# Editing a minibinder against a bacterial dehydratase

The target is 3-hydroxymyristoyl/3-hydroxydecanoyl-(acyl carrier protein) dehydratase from Bacteroidota.

Target sequence: MENRLPTSDPQFVESLIPQRFPFVMVSSIAEYSESHLVSGFEIREENLFVVDGIFQASGLVEHQAQSVALHTGYKFYLLGKEAPTGYIGAIKTFEAFALPKTGDRLKSEISIINEMMGVTLVDVVTTINDKVIARSQMKTVIM

Starting binder: MLKVIDGEIKLIWENDDERLYFVRLLVKDDDGKYEEYFARVSKNKKNKDLIVASSQNISKELLEELKKIVKELLKKQ

All structures and outcomes here are computed predictions, untested by experiment.

## Round 1

Does p.Phe22His/p.Ser55Asp leave predicted binding better or worse than at the start? Better, and both edits enter the running best.

On binder strand 2, His22 keeps most of phenylalanine's packing and adds a hydrogen bond to the target's Ile88 backbone. Binder loop residue Asp55 trades serine's bond to the target's Gly86 backbone for bonds to Gln19 and the Ile88 backbone, and rests against Tyr87. The added polar contacts may help, though neither edit is tested alone.

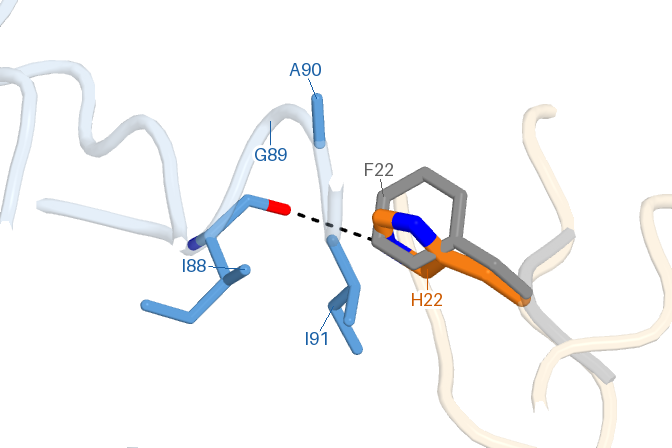
p.Phe22His beside target Ile88 to Ile91, with the old side chain gray, the new one orange and target residues blue. These views use one predicted model apiece and draw its polar contacts as dashes; the discussion ignores those that don't recur across predictions.

## Round 2

Is the p.Asn15Asp/p.His22Met/p.Ser42Thr/p.Asp55Met variant predicted to bind more strongly than the running best? No, far more weakly, so it is dropped.

Neither methionine keeps its predecessor's hydrogen bond to the target's Ile88 backbone, and both merely graze the surface. These losses probably outweigh a new bond from binder Thr42 to target Ser58.

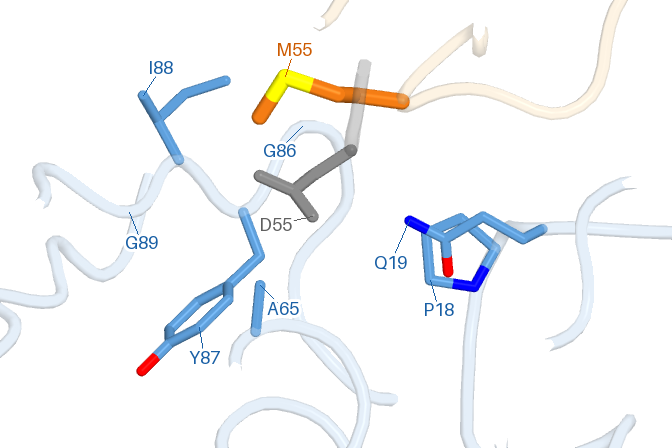
p.Asp55Met with target Pro18, Gln19, Tyr87 and Ile88.

## Round 3

Is p.Trp13Tyr/p.Leu73Val good or bad for predicted binding? Neither, and the running best stands.

On binder strand 1, tyrosine covers target Ala57, Phe94 and Ala96 as tryptophan does, so a single ring seems sufficient. Position 73, in the binder's helix, makes no lasting contact.

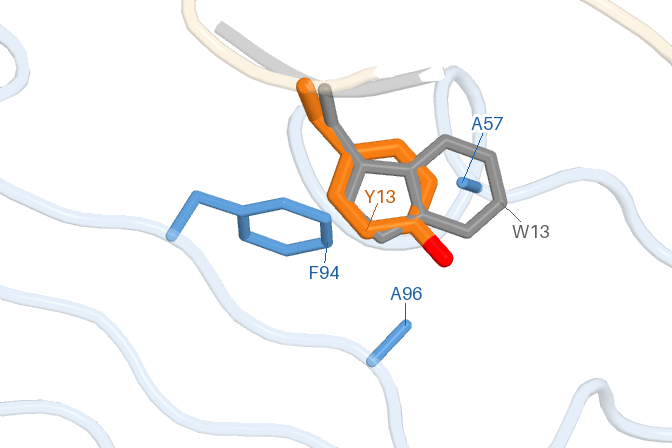
p.Trp13Tyr with target Ala57, Phe94 and Ala96.

## Round 4

Does p.Leu20Glu/p.Glu36Gln compromise modelled binding? Yes, severely.

Binder Glu20 still lies against target Ser58 and Val61, but brings a negative charge close to target Glu62. Repulsion and the cost of burying a carboxylate are likely causes, since binder position 36 loses only a glancing contact with target Tyr87.

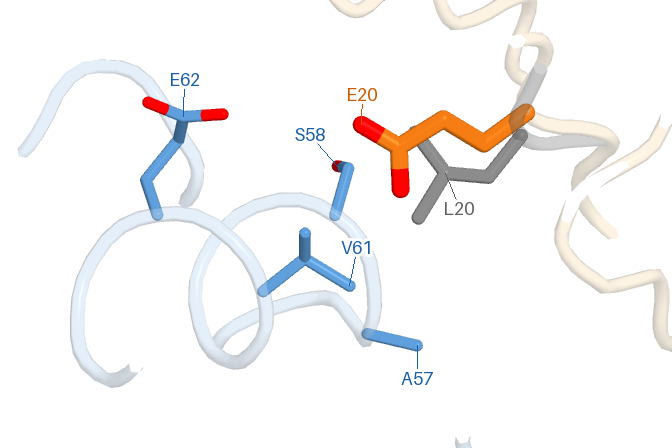
p.Leu20Glu with target Ala57, Ser58, Val61 and Glu62.

## Round 5

Is p.Trp13Tyr/p.Leu20Val/p.Asp49Lys/p.Ala53Val expected to make a better, worse or equivalent binder? A better one, and all four edits join the running best.

Binder Tyr13 and Val20 keep their predecessors' partners, while binder Ile12 now reaches target Val61. On strand 4, Val53 offers target Phe23 and Glu62 more bulk than alanine, and Lys49 brushes target Leu48. A closer fit is plausible, but no single edit can take the credit.

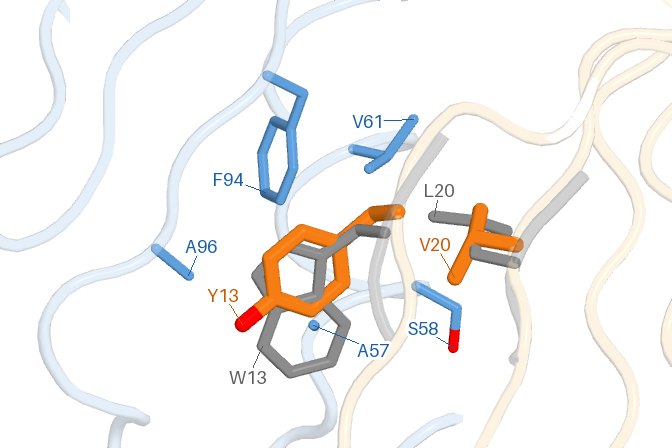
p.Trp13Tyr/p.Leu20Val with target Ala57, Ser58, Val61, Phe94 and Ala96.

## Round 6

Does p.Tyr13Phe/p.His22Phe/p.Val53Ile/p.Asp55Ser leave predicted binding better or worse? Worse.

Binder positions 22 and 55 revert to their starting residues, and both lose hydrogen bonds to the target's Ile88 backbone. That may explain the decline, as binder Phe13 keeps its partners and Ile53 adds target Phe49.

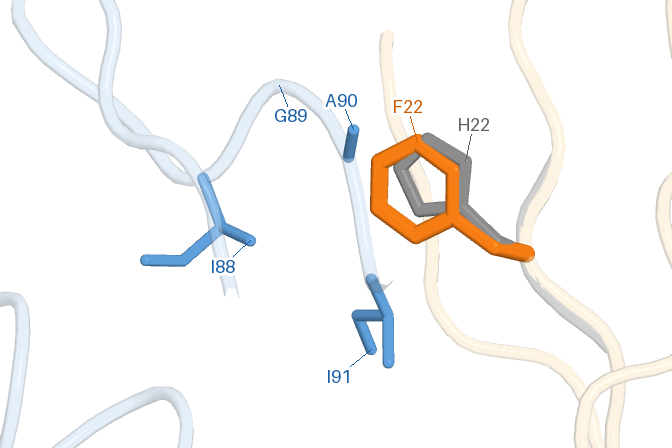
p.His22Phe with target Ile88 to Ile91.

## Round 7

Is the p.Lys10Asp/p.Glu36Ile variant a stronger binder in the model? No, about equivalent, so it is set aside.

Binder position 10 has no steady partner with either charge, and Ile36 only skims target Met143, apparently too lightly to matter.

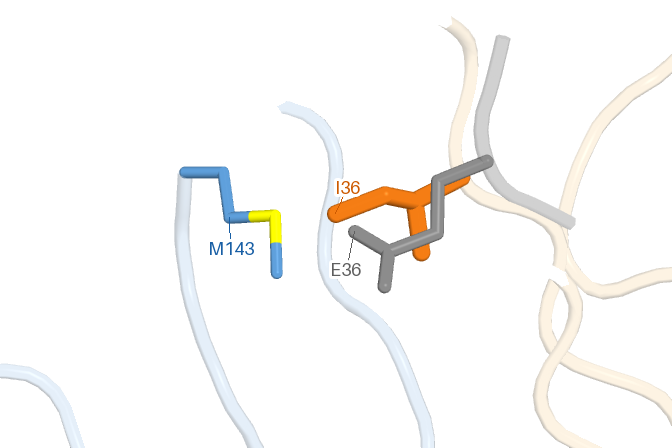
p.Glu36Ile with target Met143.

## Round 8

Is p.Lys49Trp/p.Asn57Asp good or bad for computed binding? Bad.

Binder position 49 loses its faint contact with target Leu48, and position 57 those with target Pro18 and Arg20. Binder Leu63 also leaves target Phe23. Other contacts appear, however, so the cause is unclear.

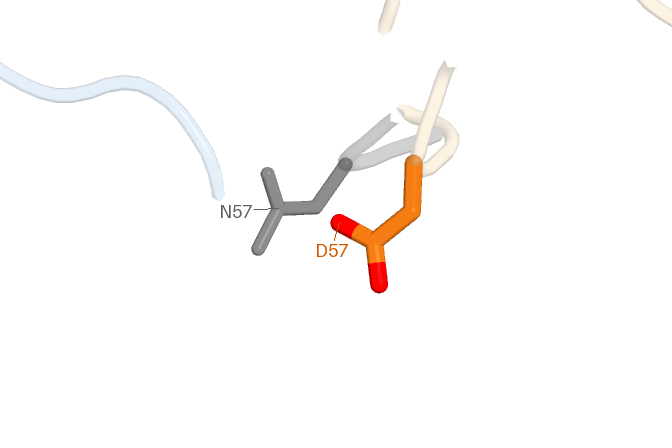
p.Asn57Asp, with the old binder overlaid on the new pose and no target residue near enough to draw.

## Round 9

Does p.Tyr34Glu/p.Leu73Val compromise predicted binding? No, it roughly matches the running best, which stays.

Neither binder position holds a target contact before or after. Unlike Glu20, this new glutamate sits away from the interface, which probably explains why it is tolerated.

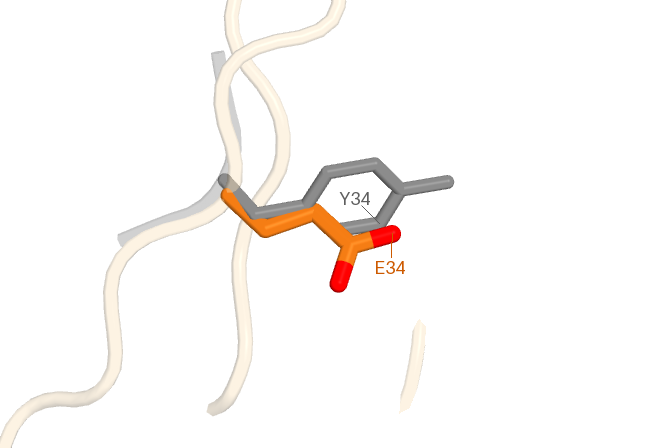
p.Tyr34Glu, with no target residue near enough to draw.

## Round 10

How does p.Tyr13Phe/p.Val20Met/p.Val52Thr/p.Asp55Ala rate as a predicted binder? Far worse.

Binder Ala55 gives up aspartate's hold on target Tyr87 and Ile88. The longer Met20 reaches target Ala57 and Phe94, which binder position 13 already covers, and the binder shifts on the target. Lost anchoring and crowding may both contribute.

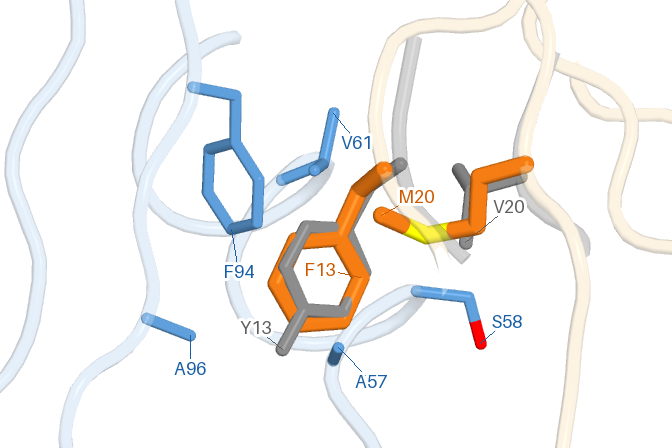
p.Tyr13Phe/p.Val20Met with target Ala57, Ser58, Val61, Phe94 and Ala96.

## Round 11

Does p.Ile12Tyr/p.Tyr13Val/p.Ile51Met/p.Ser54Thr leave modelled binding better or worse? Much worse.

Binder Val13 keeps target Phe94 but loses Ala57 and Ala96, while the other edited positions retain their partners. The missing ring is a reasonable suspect, although binder Leu63 also parts from target Phe23.

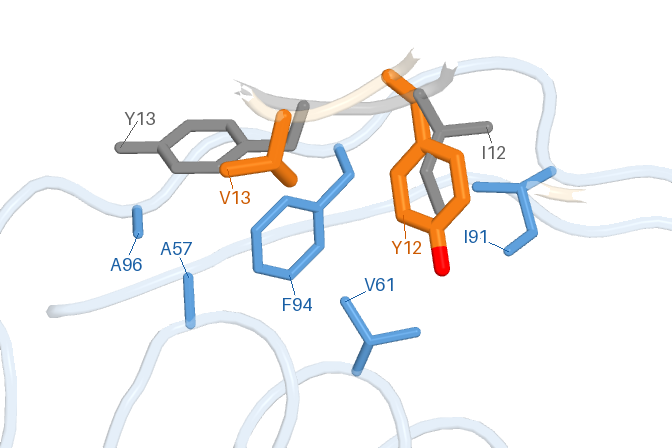
p.Ile12Tyr/p.Tyr13Val with target Ala57, Val61, Ile91, Phe94 and Ala96.

## Round 12

Is the p.Ile12Val/p.Asn47Thr variant expected to bind more strongly? No, about equally, and it is not kept.

Binder Val12 stays against target Ile91 and exchanges Val61 for Phe94, suggesting that either branched side chain suits this hydrophobic patch. Binder loop position 47 has no steady partner.

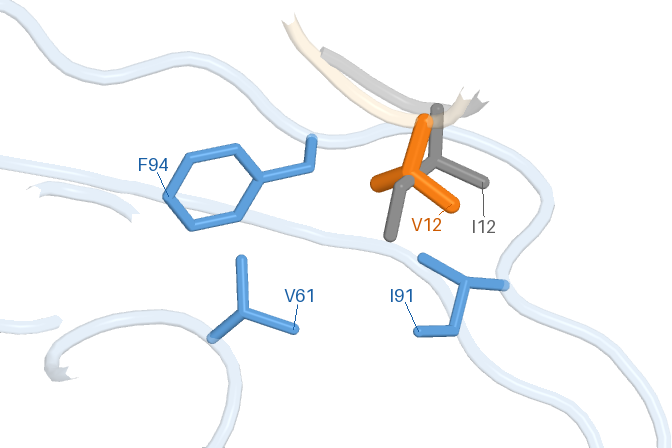
p.Ile12Val with target Val61, Ile91 and Phe94.

## Round 13

Is p.Glu18Ser/p.His22Tyr/p.Ile51Thr/p.Asn57Gly good or bad for predicted binding? Bad.

Binder Glu18 hydrogen-bonds to the backbone of target Ala57 and Ser58, and to the Ser58 side chain. The shorter serine loses all of these, probably the main cost. Binder Tyr22 still bonds to the target's Ile88 backbone and adds Gly89, while Thr51 stays against target Leu48 and Phe49.

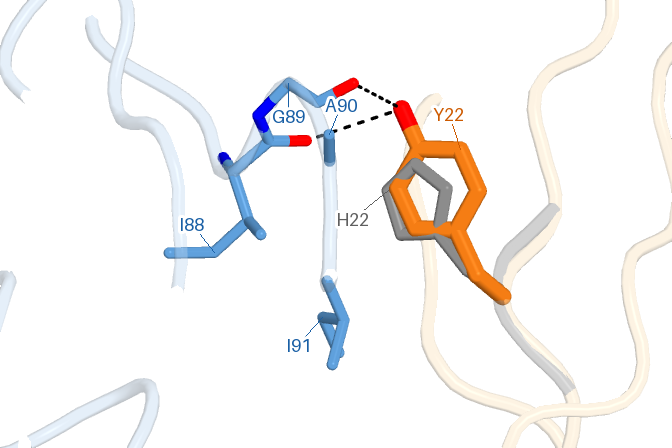
p.His22Tyr with target Ile88 to Ile91.

## Round 14

Does p.Tyr13Pro/p.Glu18Ala/p.Val52Thr/p.Gln56Lys compromise computed binding? Yes, badly.

The variant cannot be placed reliably on the target, so its contacts are unknown. Proline removes the binder's Tyr13 ring and tends to disrupt strands, while alanine cannot supply Glu18's hydrogen bonds. Either could contribute.

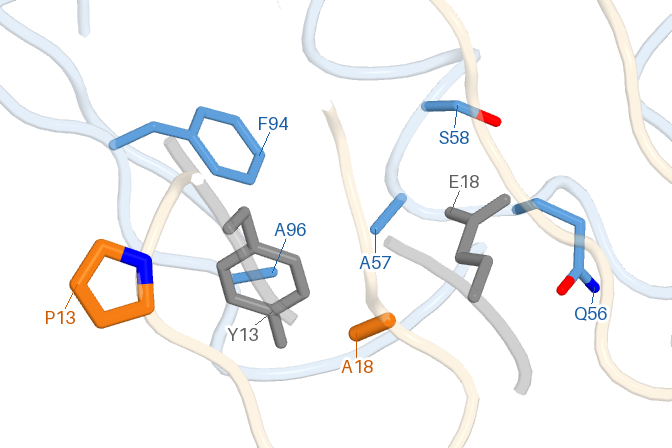
p.Tyr13Pro/p.Glu18Ala overlaid on the earlier design's pose, with target Gln56 to Ser58, Phe94 and Ala96.

## Round 15

Is p.Asp16Glu/p.His22Leu predicted to make a better, worse or equivalent binder? About equivalent, leaving the running best unchanged.

Binder Leu22 sits against target Ile88 and Ala90 without histidine's hydrogen bond, and position 16 stays out of steady contact. That bond therefore seems dispensable when other packing is available and binder Asp55 remains.

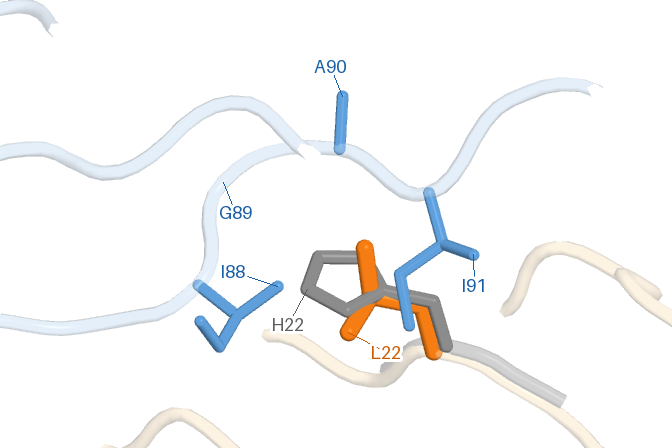
p.His22Leu with target Ile88 to Ile91.

## Round 16

Does p.Gln56Met/p.Asn57Tyr leave expected binding better or worse? Neither, and the edits are not carried forward.

Binder Tyr57 leans on target Arg20, which asparagine only grazes, while position 56 still just brushes target Pro18. Extra contact from this loop evidently adds little.

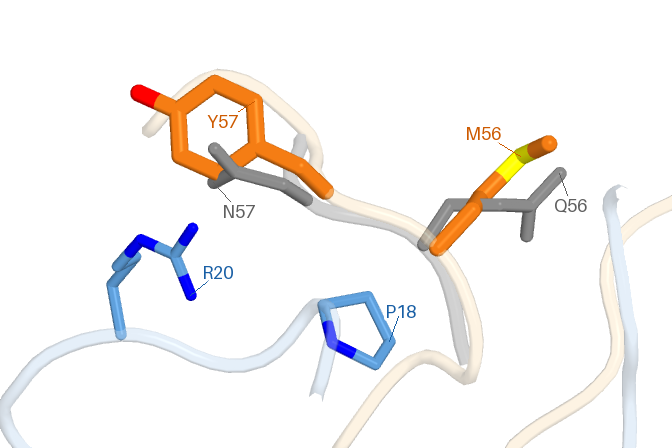
p.Gln56Met/p.Asn57Tyr with target Pro18 and Arg20.

## Round 17

Is the p.Lys10Glu/p.Tyr13Arg/p.Asn15Val/p.Asp17Asn variant predicted to be a stronger binder? No, a weaker one.

Binder Arg13 retains target Phe94 but loses Ala57 and Ala96. A flexible, charged chain probably suits this nonpolar patch less than a ring does, and a new hydrogen bond from binder Asn17 to target Gln56 does not rescue the variant.

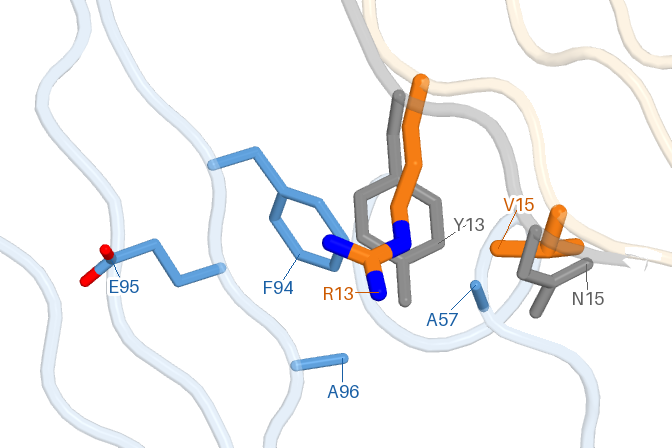
p.Tyr13Arg/p.Asn15Val with target Ala57 and Phe94 to Ala96.

## Round 18

Is p.Phe38Ala/p.Asp55Trp good or bad for modelled binding? Bad.

Both binder positions still meet target Tyr87, though Ala38 on strand 3 offers less surface. Trp55 bonds through its backbone to target Gln19 but loses aspartate's bond to the Ile88 backbone. Either loss may be responsible.

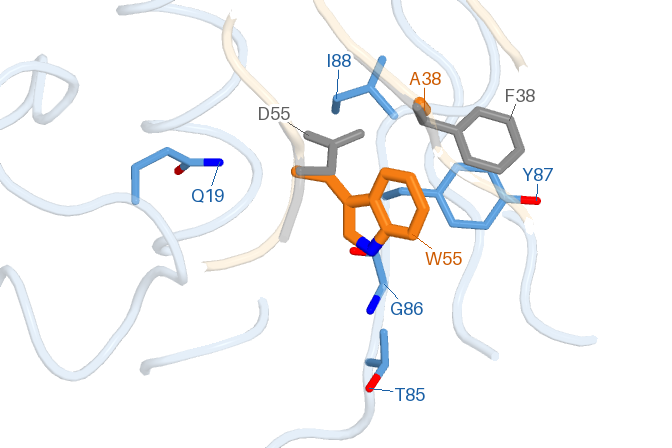
p.Phe38Ala/p.Asp55Trp with target Gln19 and Thr85 to Ile88.

## The overall best design

The round 5 design, p.Trp13Tyr/p.Leu20Val/p.Phe22His/p.Asp49Lys/p.Ala53Val/p.Ser55Asp, is predicted to bind better than the start, with a confidently modelled interface.

Final sequence: MLKVIDGEIKLIYENDDERVYHVRLLVKDDDGKYEEYFARVSKNKKNKKLIVVSDQNISKELLEELKKIVKELLKKQ

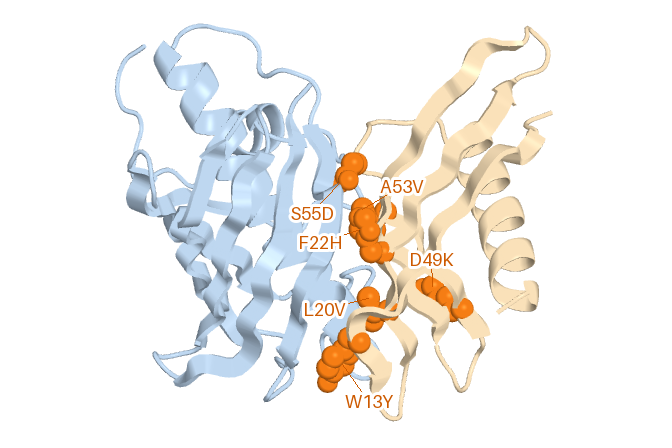
The final complex, with the target pale blue, the binder pale orange and side chains that differ from the start as orange spheres.

## What this target wants from a binder

The predictions favor hydrophobic packing from the binder's strands. This means an aromatic ring at position 13 over target Ala57, Phe94 and Ala96, and branched aliphatic residues at 12 and 20 near target Ile91 and Val61. Histidine or leucine serves at 22, against target Ile88. Binder Phe38 covers target Tyr87, Ile51 meets target Leu48 and Phe49, and Val53 joins the helix's Leu63 on target Phe23.

They also favor polar anchors: binder Glu18 at target Ala57 and Ser58, and binder Asp55 at the target's Ile88 backbone. Every variant replacing either fares worse, though always alongside other edits. Binder Arg40 forms a salt bridge with target Glu62, but is never varied.

The predictions argue against negative charge at binder position 20, against valine, arginine or proline at 13, and against giving up either acidic anchor.